# Binding the loops of an HNH endonuclease

A loop proline, flanked by valines and close to an aspartate, was the landmark of this site on an HNH endonuclease from Chloroflexota. The binder was an 82-residue helical miniprotein.

Target sequence: MKFKLIRPTLETPFHIDWAWFDRNHLNAESFVRGQLCYSCHQRFEKGLAVEEVDHIDPETGEVIRMDSLRESILAHCQMQPDYLAPDVPVMQAILRVFLANNNQPLTAVGLSQRLRRSDAETLLRLLTASGVQNGVVPVKL

Starting binder: DEELEEVKEIAKKIMKEFGLKNLEEIKKLLQKAQEKGGYEIRKEIKKKLNLTPEEYAYVFDLLMFYLFNEELFKKLEKALKQ

In silico complex, binder last:
Amino acid sequence: MKFKLIRPTLETPFHIDWAWFDRNHLNAESFVRGQLCYSCHQRFEKGLAVEEVDHIDPETGEVIRMDSLRESILAHCQMQPDYLAPDVPVMQAILRVFLANNNQPLTAVGLSQRLRRSDAETLLRLLTASGVQNGVVPVKL
Amino acid sequence: DEELEEVKEIAKKIMKEFGLKNLEEIKKLLQKAQEKGGYEIRKEIKKKLNLTPEEYAYVFDLLMFYLFNEELFKKLEKALKQ
């Protein structure tokens, strides 16, 4: 069957499709743990539980329930200089951007502005190459 | 063509330095490098291949692009048999 899809453009929003990990027999939690900074990684290796915790939005004071891995990324890892450092591969950096923004959709333009290492056209090409990697796909409307 | 030759040489070097037998084992190494405990694997790849940070990111992305794309995987596999 020929799936008639309009090819993604610079205006197409992307996000993480968490079901991708299951479809590929991969553990999404393990991939999120791989994005932790070294110090947070060590804390979980030493027994800090992956459990639901409260995250307080620093601007609004709103309390959001999330797992402790996601909360560690939001509250600590994303603020570290190594989070989007030049040694982070681009597809991995894209995953980290979505982890830091609570998986809110971004276009290739939005990603380019955050990463500052590749122009939006290059990122679009990577995001639309055959074979989905790290679960980043176009958002369905 | 130039990119394929570059990826071929990188794959050969990784297989040599890590004692890997085939491209599937490279795929598993790269997946583990992105998962829980991957910090040491990423560090070891940089060290064994003598890569600067930017070179590491480029090499990793290039390998992922070829190894996790069925068509490109087969192309690389064929090139390695030469």

Structures and binding effects alike were computed with a model, not measured.

The binder's fourth helix lay along target Pro86, Asp87, Pro89 and Val90, then reached target Ala129 and Gln133. Binder residues 34 to 36 met another patch around target Ser30 and Phe31. Each variant was made from the running best, initially the starting design, and its replacements were kept only where stated.

## The proline loop and its surroundings

The interaction made by Ala57Tyr + Asp61Arg was predicted to lose much strength against the running best. Binder Ala57 had rested on target Asp87, while binder Asp61 had hydrogen-bonded to the backbone of target Val90. The variant could not be placed reliably, so its contacts were unknown.

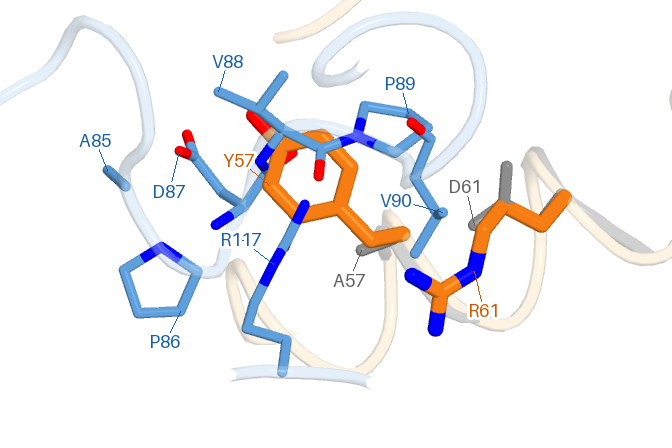
Ala57Tyr + Asp61Arg overlaid on the earlier pose near target Asp87, Pro89 and Val90, with old side chains gray, new ones orange and target residues blue. Dashes in these pictures mark polar contacts in a single prediction; the text follows the consensus of the predictions, so the two can differ.

Gly37His + Ala57His appeared to impair modelled binding severely. Binder Gly37 had only grazed target His41, and again no dependable pose emerged. Position 57 may have had little room for a ring, although neither replacement was tested alone.

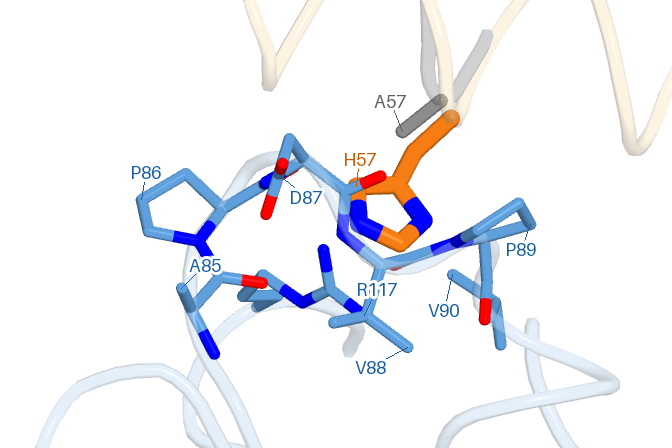
Ala57His overlaid on the earlier pose beside target Pro86, Asp87 and Pro89.

The model predicted that Gln34Gly + Lys36Gly greatly weakened the interface. Binder Gln34 had hydrogen-bonded to target Gln35 and Asn134, and binder Lys36 to target Ser30. The glycines made only glancing contacts, and binder Glu35 lost its hold on target Ser30 and Phe31. A new backbone hydrogen bond from binder Gly37 to target His41 apparently could not compensate.

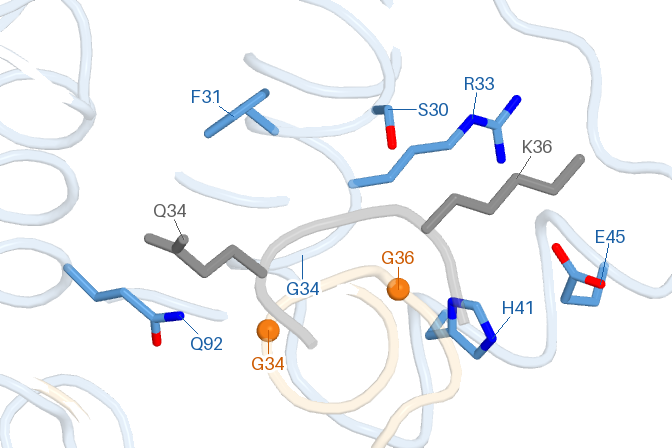
Gln34Gly + Lys36Gly near target Ser30, Phe31, Arg33 and Gln92.

Set against the running best, Arg42Ile + Asn69Tyr was a weaker predicted binder. It removed a positive charge near target Arg96, and binder Tyr69 gained packing against target Ala129. Both changes looked helpful, so the contacts did not explain the loss.

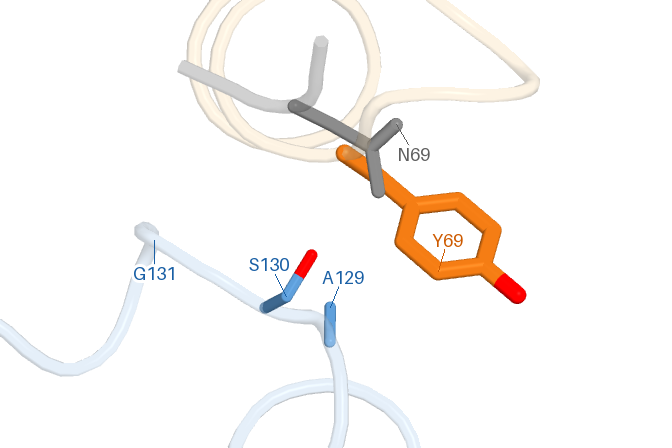
Asn69Tyr beside target Ala129, Ser130 and Gly131.

With Glu40Ile + Asp61Val, the computed interaction lost much of its strength. Binder Glu40 had made no lasting target contact, and the variant had no trustworthy pose. Suspicion fell on position 61, since a valine side chain cannot accept a hydrogen bond from the target backbone.

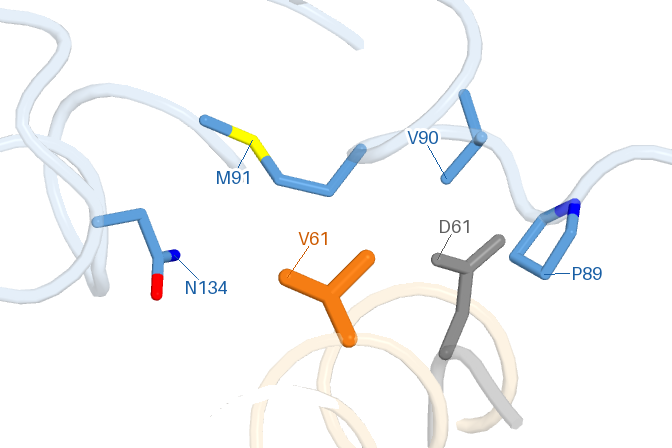
Asp61Val near target Pro89, Val90 and Met91.

## The Ser30 patch and the fourth helix

Lys36Ser + Glu54Pro appeared to impair predicted binding. Binder Ser36 kept the backbone-to-backbone hydrogen bond with target Ser30 but lost the lysine's additional backbone bond to it. Binder Pro54 only brushed target Pro86, where glutamate had packed. Either loss could have mattered.

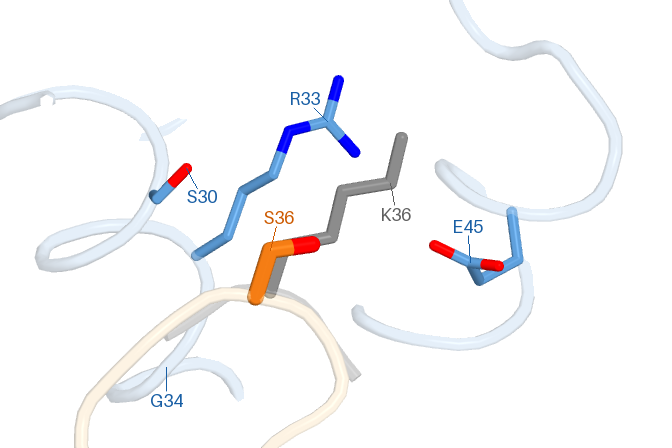
Lys36Ser beside target Ser30, Arg33 and Glu45.

According to the model, Glu35Met + Asn69Ala strengthened the interface, and this variant became the running best. Binder Met35 gave up a hydrogen bond to target Ser30 but still lay against it and Phe31, whose ring plausibly suited a nonpolar neighbor. Binder Ala69 settled onto target Ser130, and binder Phe68 gained a backbone hydrogen bond with target Gly131. The credit could not be divided.

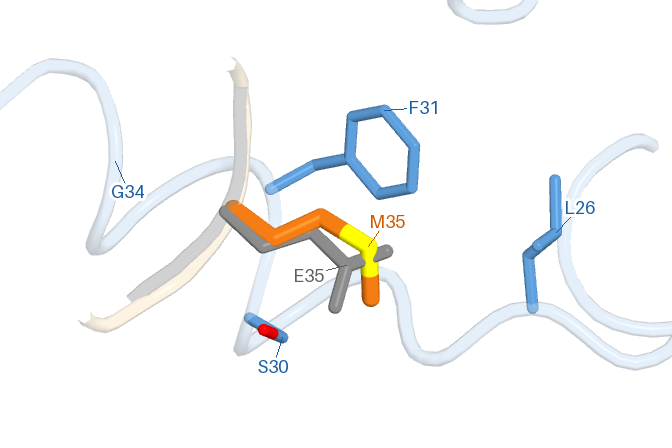
Glu35Met near target Leu26, Ser30 and Phe31.

Compared with this new running best, Glu54His + Tyr56Phe was predicted to be a far weaker binder. Binder His54 still met target Pro86, but Phe56, lacking the tyrosine hydroxyl, kept target Pro89 and lost Asp87. That loss may have contributed, as may the separation of binder Phe65 from target Ser130.

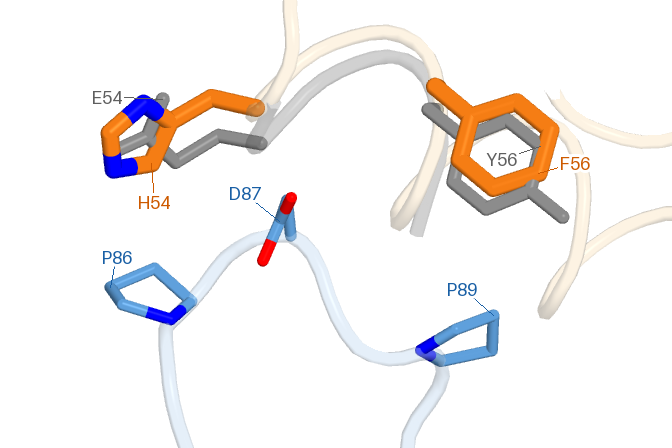
Glu54His + Tyr56Phe beside target Pro86, Asp87 and Pro89.

The modelled interaction of Gln34Asn + Lys36Gly lost a great deal of strength. No reliable pose was found. The shorter amide might have fallen short of target Asn134, and glycine might have loosened the binder loop facing target Ser30.

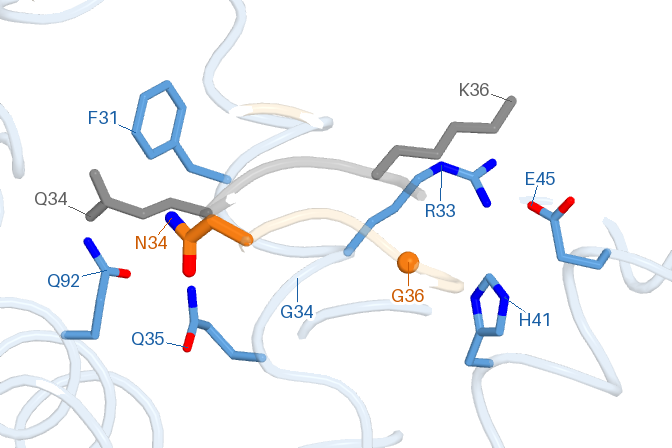
Gln34Asn + Lys36Gly near target Phe31, Arg33, Gln35 and Gln92.

## The target loop from Ala129 to Gln133

Phe65Tyr + Phe68Asn appeared to improve computed binding, and both replacements were carried forward. Binder Tyr65 retained target Ala129 but lost Leu126 and Ser130. Binder Asn68 kept the backbone bond with target Gly131 and the contact with Gln133, and added packing against Gly131. A smaller polar residue may have suited this loop, though its effect was not isolated.

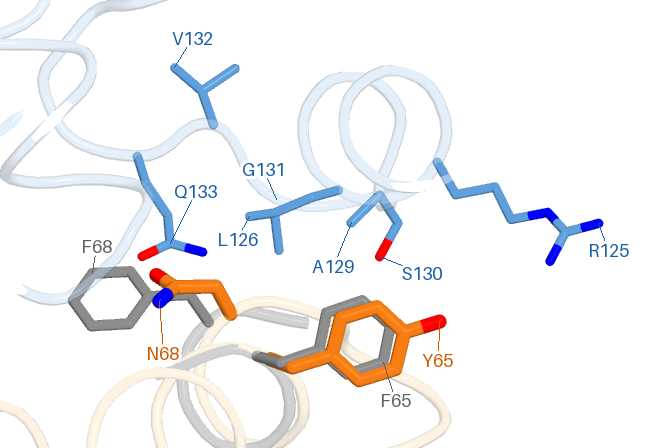
Phe65Tyr + Phe68Asn near target Arg125, Ala129, Gly131 and Gln133.

The model indicated that Phe60Tyr + Met64Phe weakened the interface. Binder Tyr60 stayed on target Pro89, and binder Phe64 pressed against target Gln133, which methionine had scarcely reached. Binder Gln34, however, lost contact with target Phe31, suggesting that local gains came at a cost elsewhere.

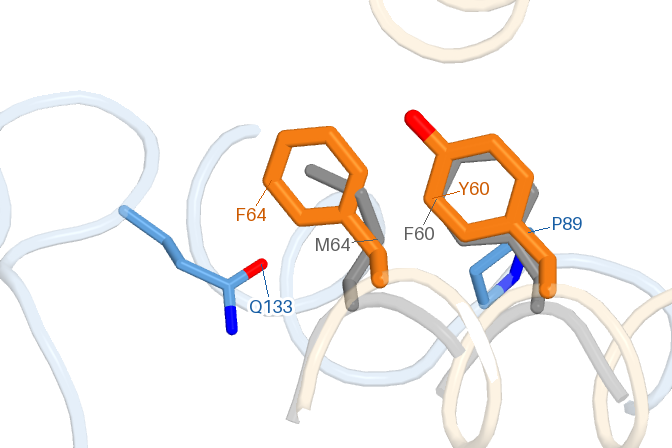
Phe60Tyr + Met64Phe beside target Pro89 and Gln133.

Next to the running best, Pro53Met + Tyr65Ile was expected to be a weaker binder. Binder Met53 preserved the contact with target Asp87, while Ile65 traded target Ala129 for Leu126 and Ser130. Losing the aromatic ring or the rigid proline could each have been responsible.

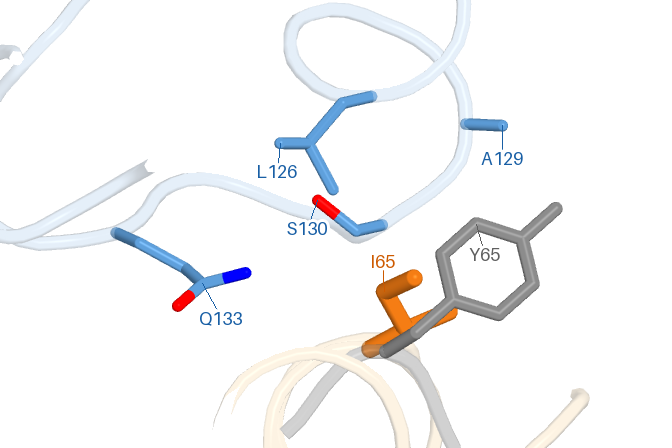
Tyr65Ile near target Leu126, Ala129 and Ser130.

## The binder loop and the helix facing Asp87

The interaction made by Lys36Phe + Met64Phe fell sharply in predicted strength. In the running best, binder Lys36 had formed a salt bridge with target Glu45, which phenylalanine could only lean against. Binder Phe64 met target Met91 and Val132, while binder Asn68 lost its backbone bond with target Gly131. Both lost polar contacts may have counted.

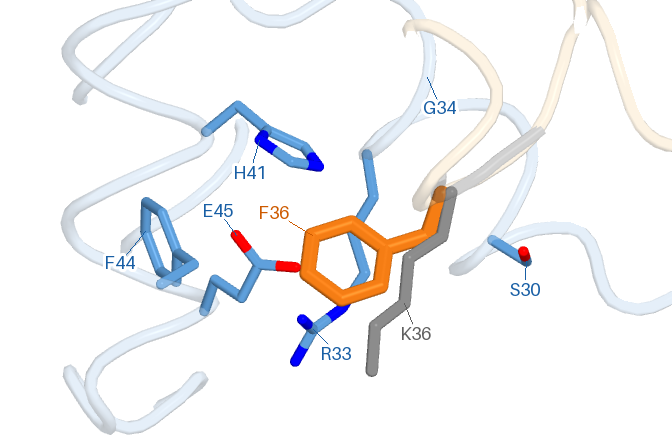
Lys36Phe near target Arg33, His41 and Glu45.

Glu54Met + Asp61Ala appeared to impair modelled binding greatly. The variant could not be positioned with confidence. Like arginine and valine, alanine at binder position 61 offered no side-chain acceptor for the backbone of target Val90, a likely common cause.

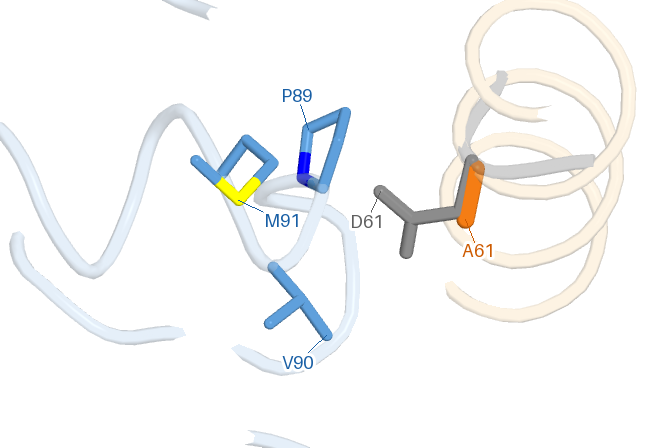
Asp61Ala overlaid on the earlier pose beside target Pro89, Val90 and Met91.

In the model, Lys36Trp + Ala57Ser left the interface much weaker. Binder Trp36 spread over target His41, Phe44 and Glu45, and binder Ser57 added a hydrogen bond to the backbone of target Val88. These gains may not have repaid the lost salt bridge to target Glu45.

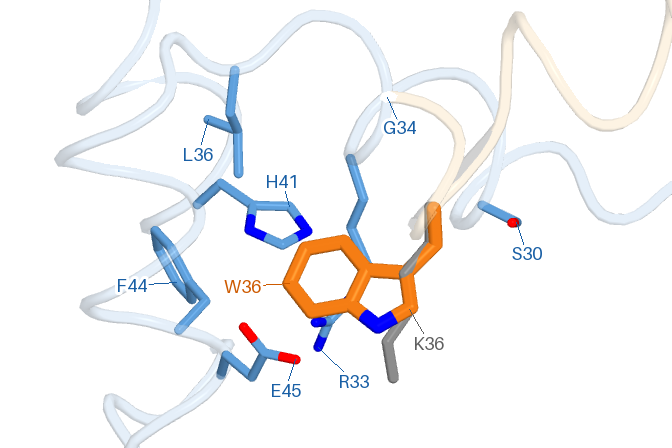
Lys36Trp near target His41, Phe44 and Glu45.

Set against the running best, Met35Ser + Tyr65Phe was a far weaker predicted binder. No credible pose remained. Because earlier running bests had tolerated binder Phe65, the likelier cause was a serine too small to cover target Phe31.

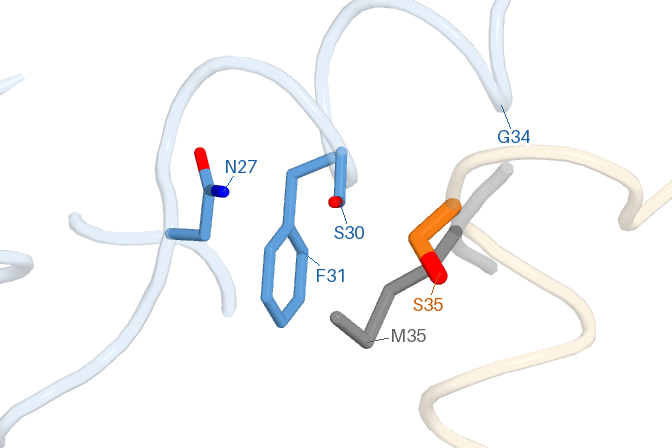
Met35Ser beside target Asn27, Ser30 and Phe31.

The computed interaction of Glu2Lys + Tyr56His gained strength over the running best, and both replacements were kept. Binder Tyr56 had by then packed only against target Pro89. Histidine preserved that contact and hydrogen-bonded to the backbone of target Asp87. This plausibly helped, although binder Lys2, with no persistent target contact, could have acted indirectly.

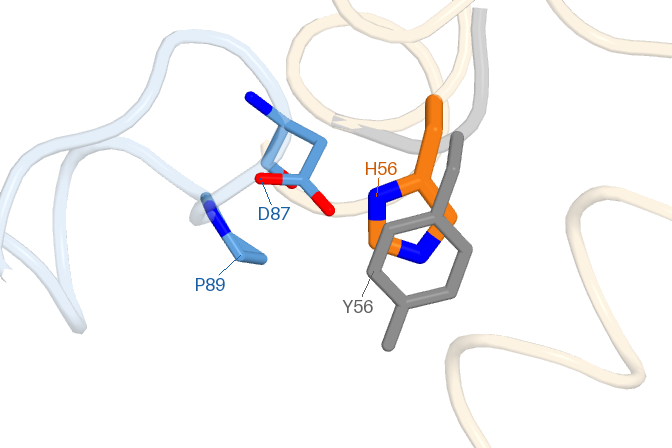
Tyr56His beside target Asp87 and Pro89.

## The whole interface

That variant was the best overall, with far stronger predicted binding than the start. It carried Glu2Lys + Glu35Met + Tyr56His + Phe65Tyr + Phe68Asn + Asn69Ala.

Final binder: DKELEEVKEIAKKIMKEFGLKNLEEIKKLLQKAQMKGGYEIRKEIKKKLNLTPEEHAYVFDLLMYYLNAEELFKKLEKALKQ

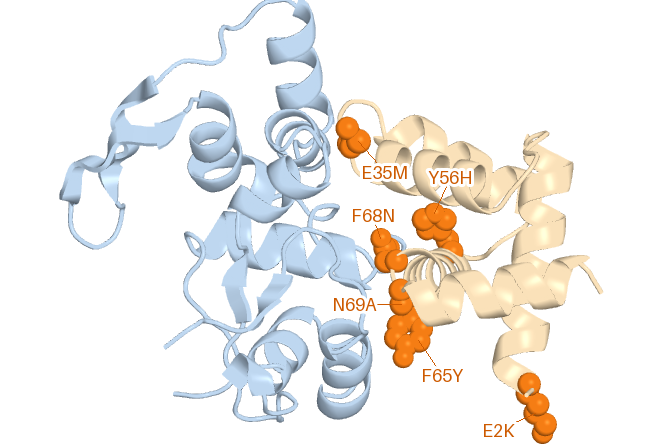
The final complex, with the target pale blue, the binder pale orange and side chains that differ from the start as orange spheres.

Since replacements always came in pairs, single-position preferences remained inferences. Along the proline loop, the predictions favored an aspartate at binder position 61, bonded to the backbone of target Val90 and Met91. Around it they favored a small alanine at 57, a hydrogen-bonding ring at 56 and phenylalanine at 60 over target Pro89.

At the Ser30 patch, they favored binder Gln34 for hydrogen bonding, a long nonpolar side chain at 35 against target Phe31, and lysine at 36 opposite target Glu45. At the far end of the fourth helix, they favored a compact polar residue at 68, alanine just beyond it, and tyrosine at 65, which in the final complex hydrogen-bonded to target Arg125.

The predictions disfavored variants that removed binder Asp61, enlarged Ala57, shortened residues 34 to 36, or put aromatic rings at 36 or 64, even when those rings added contacts.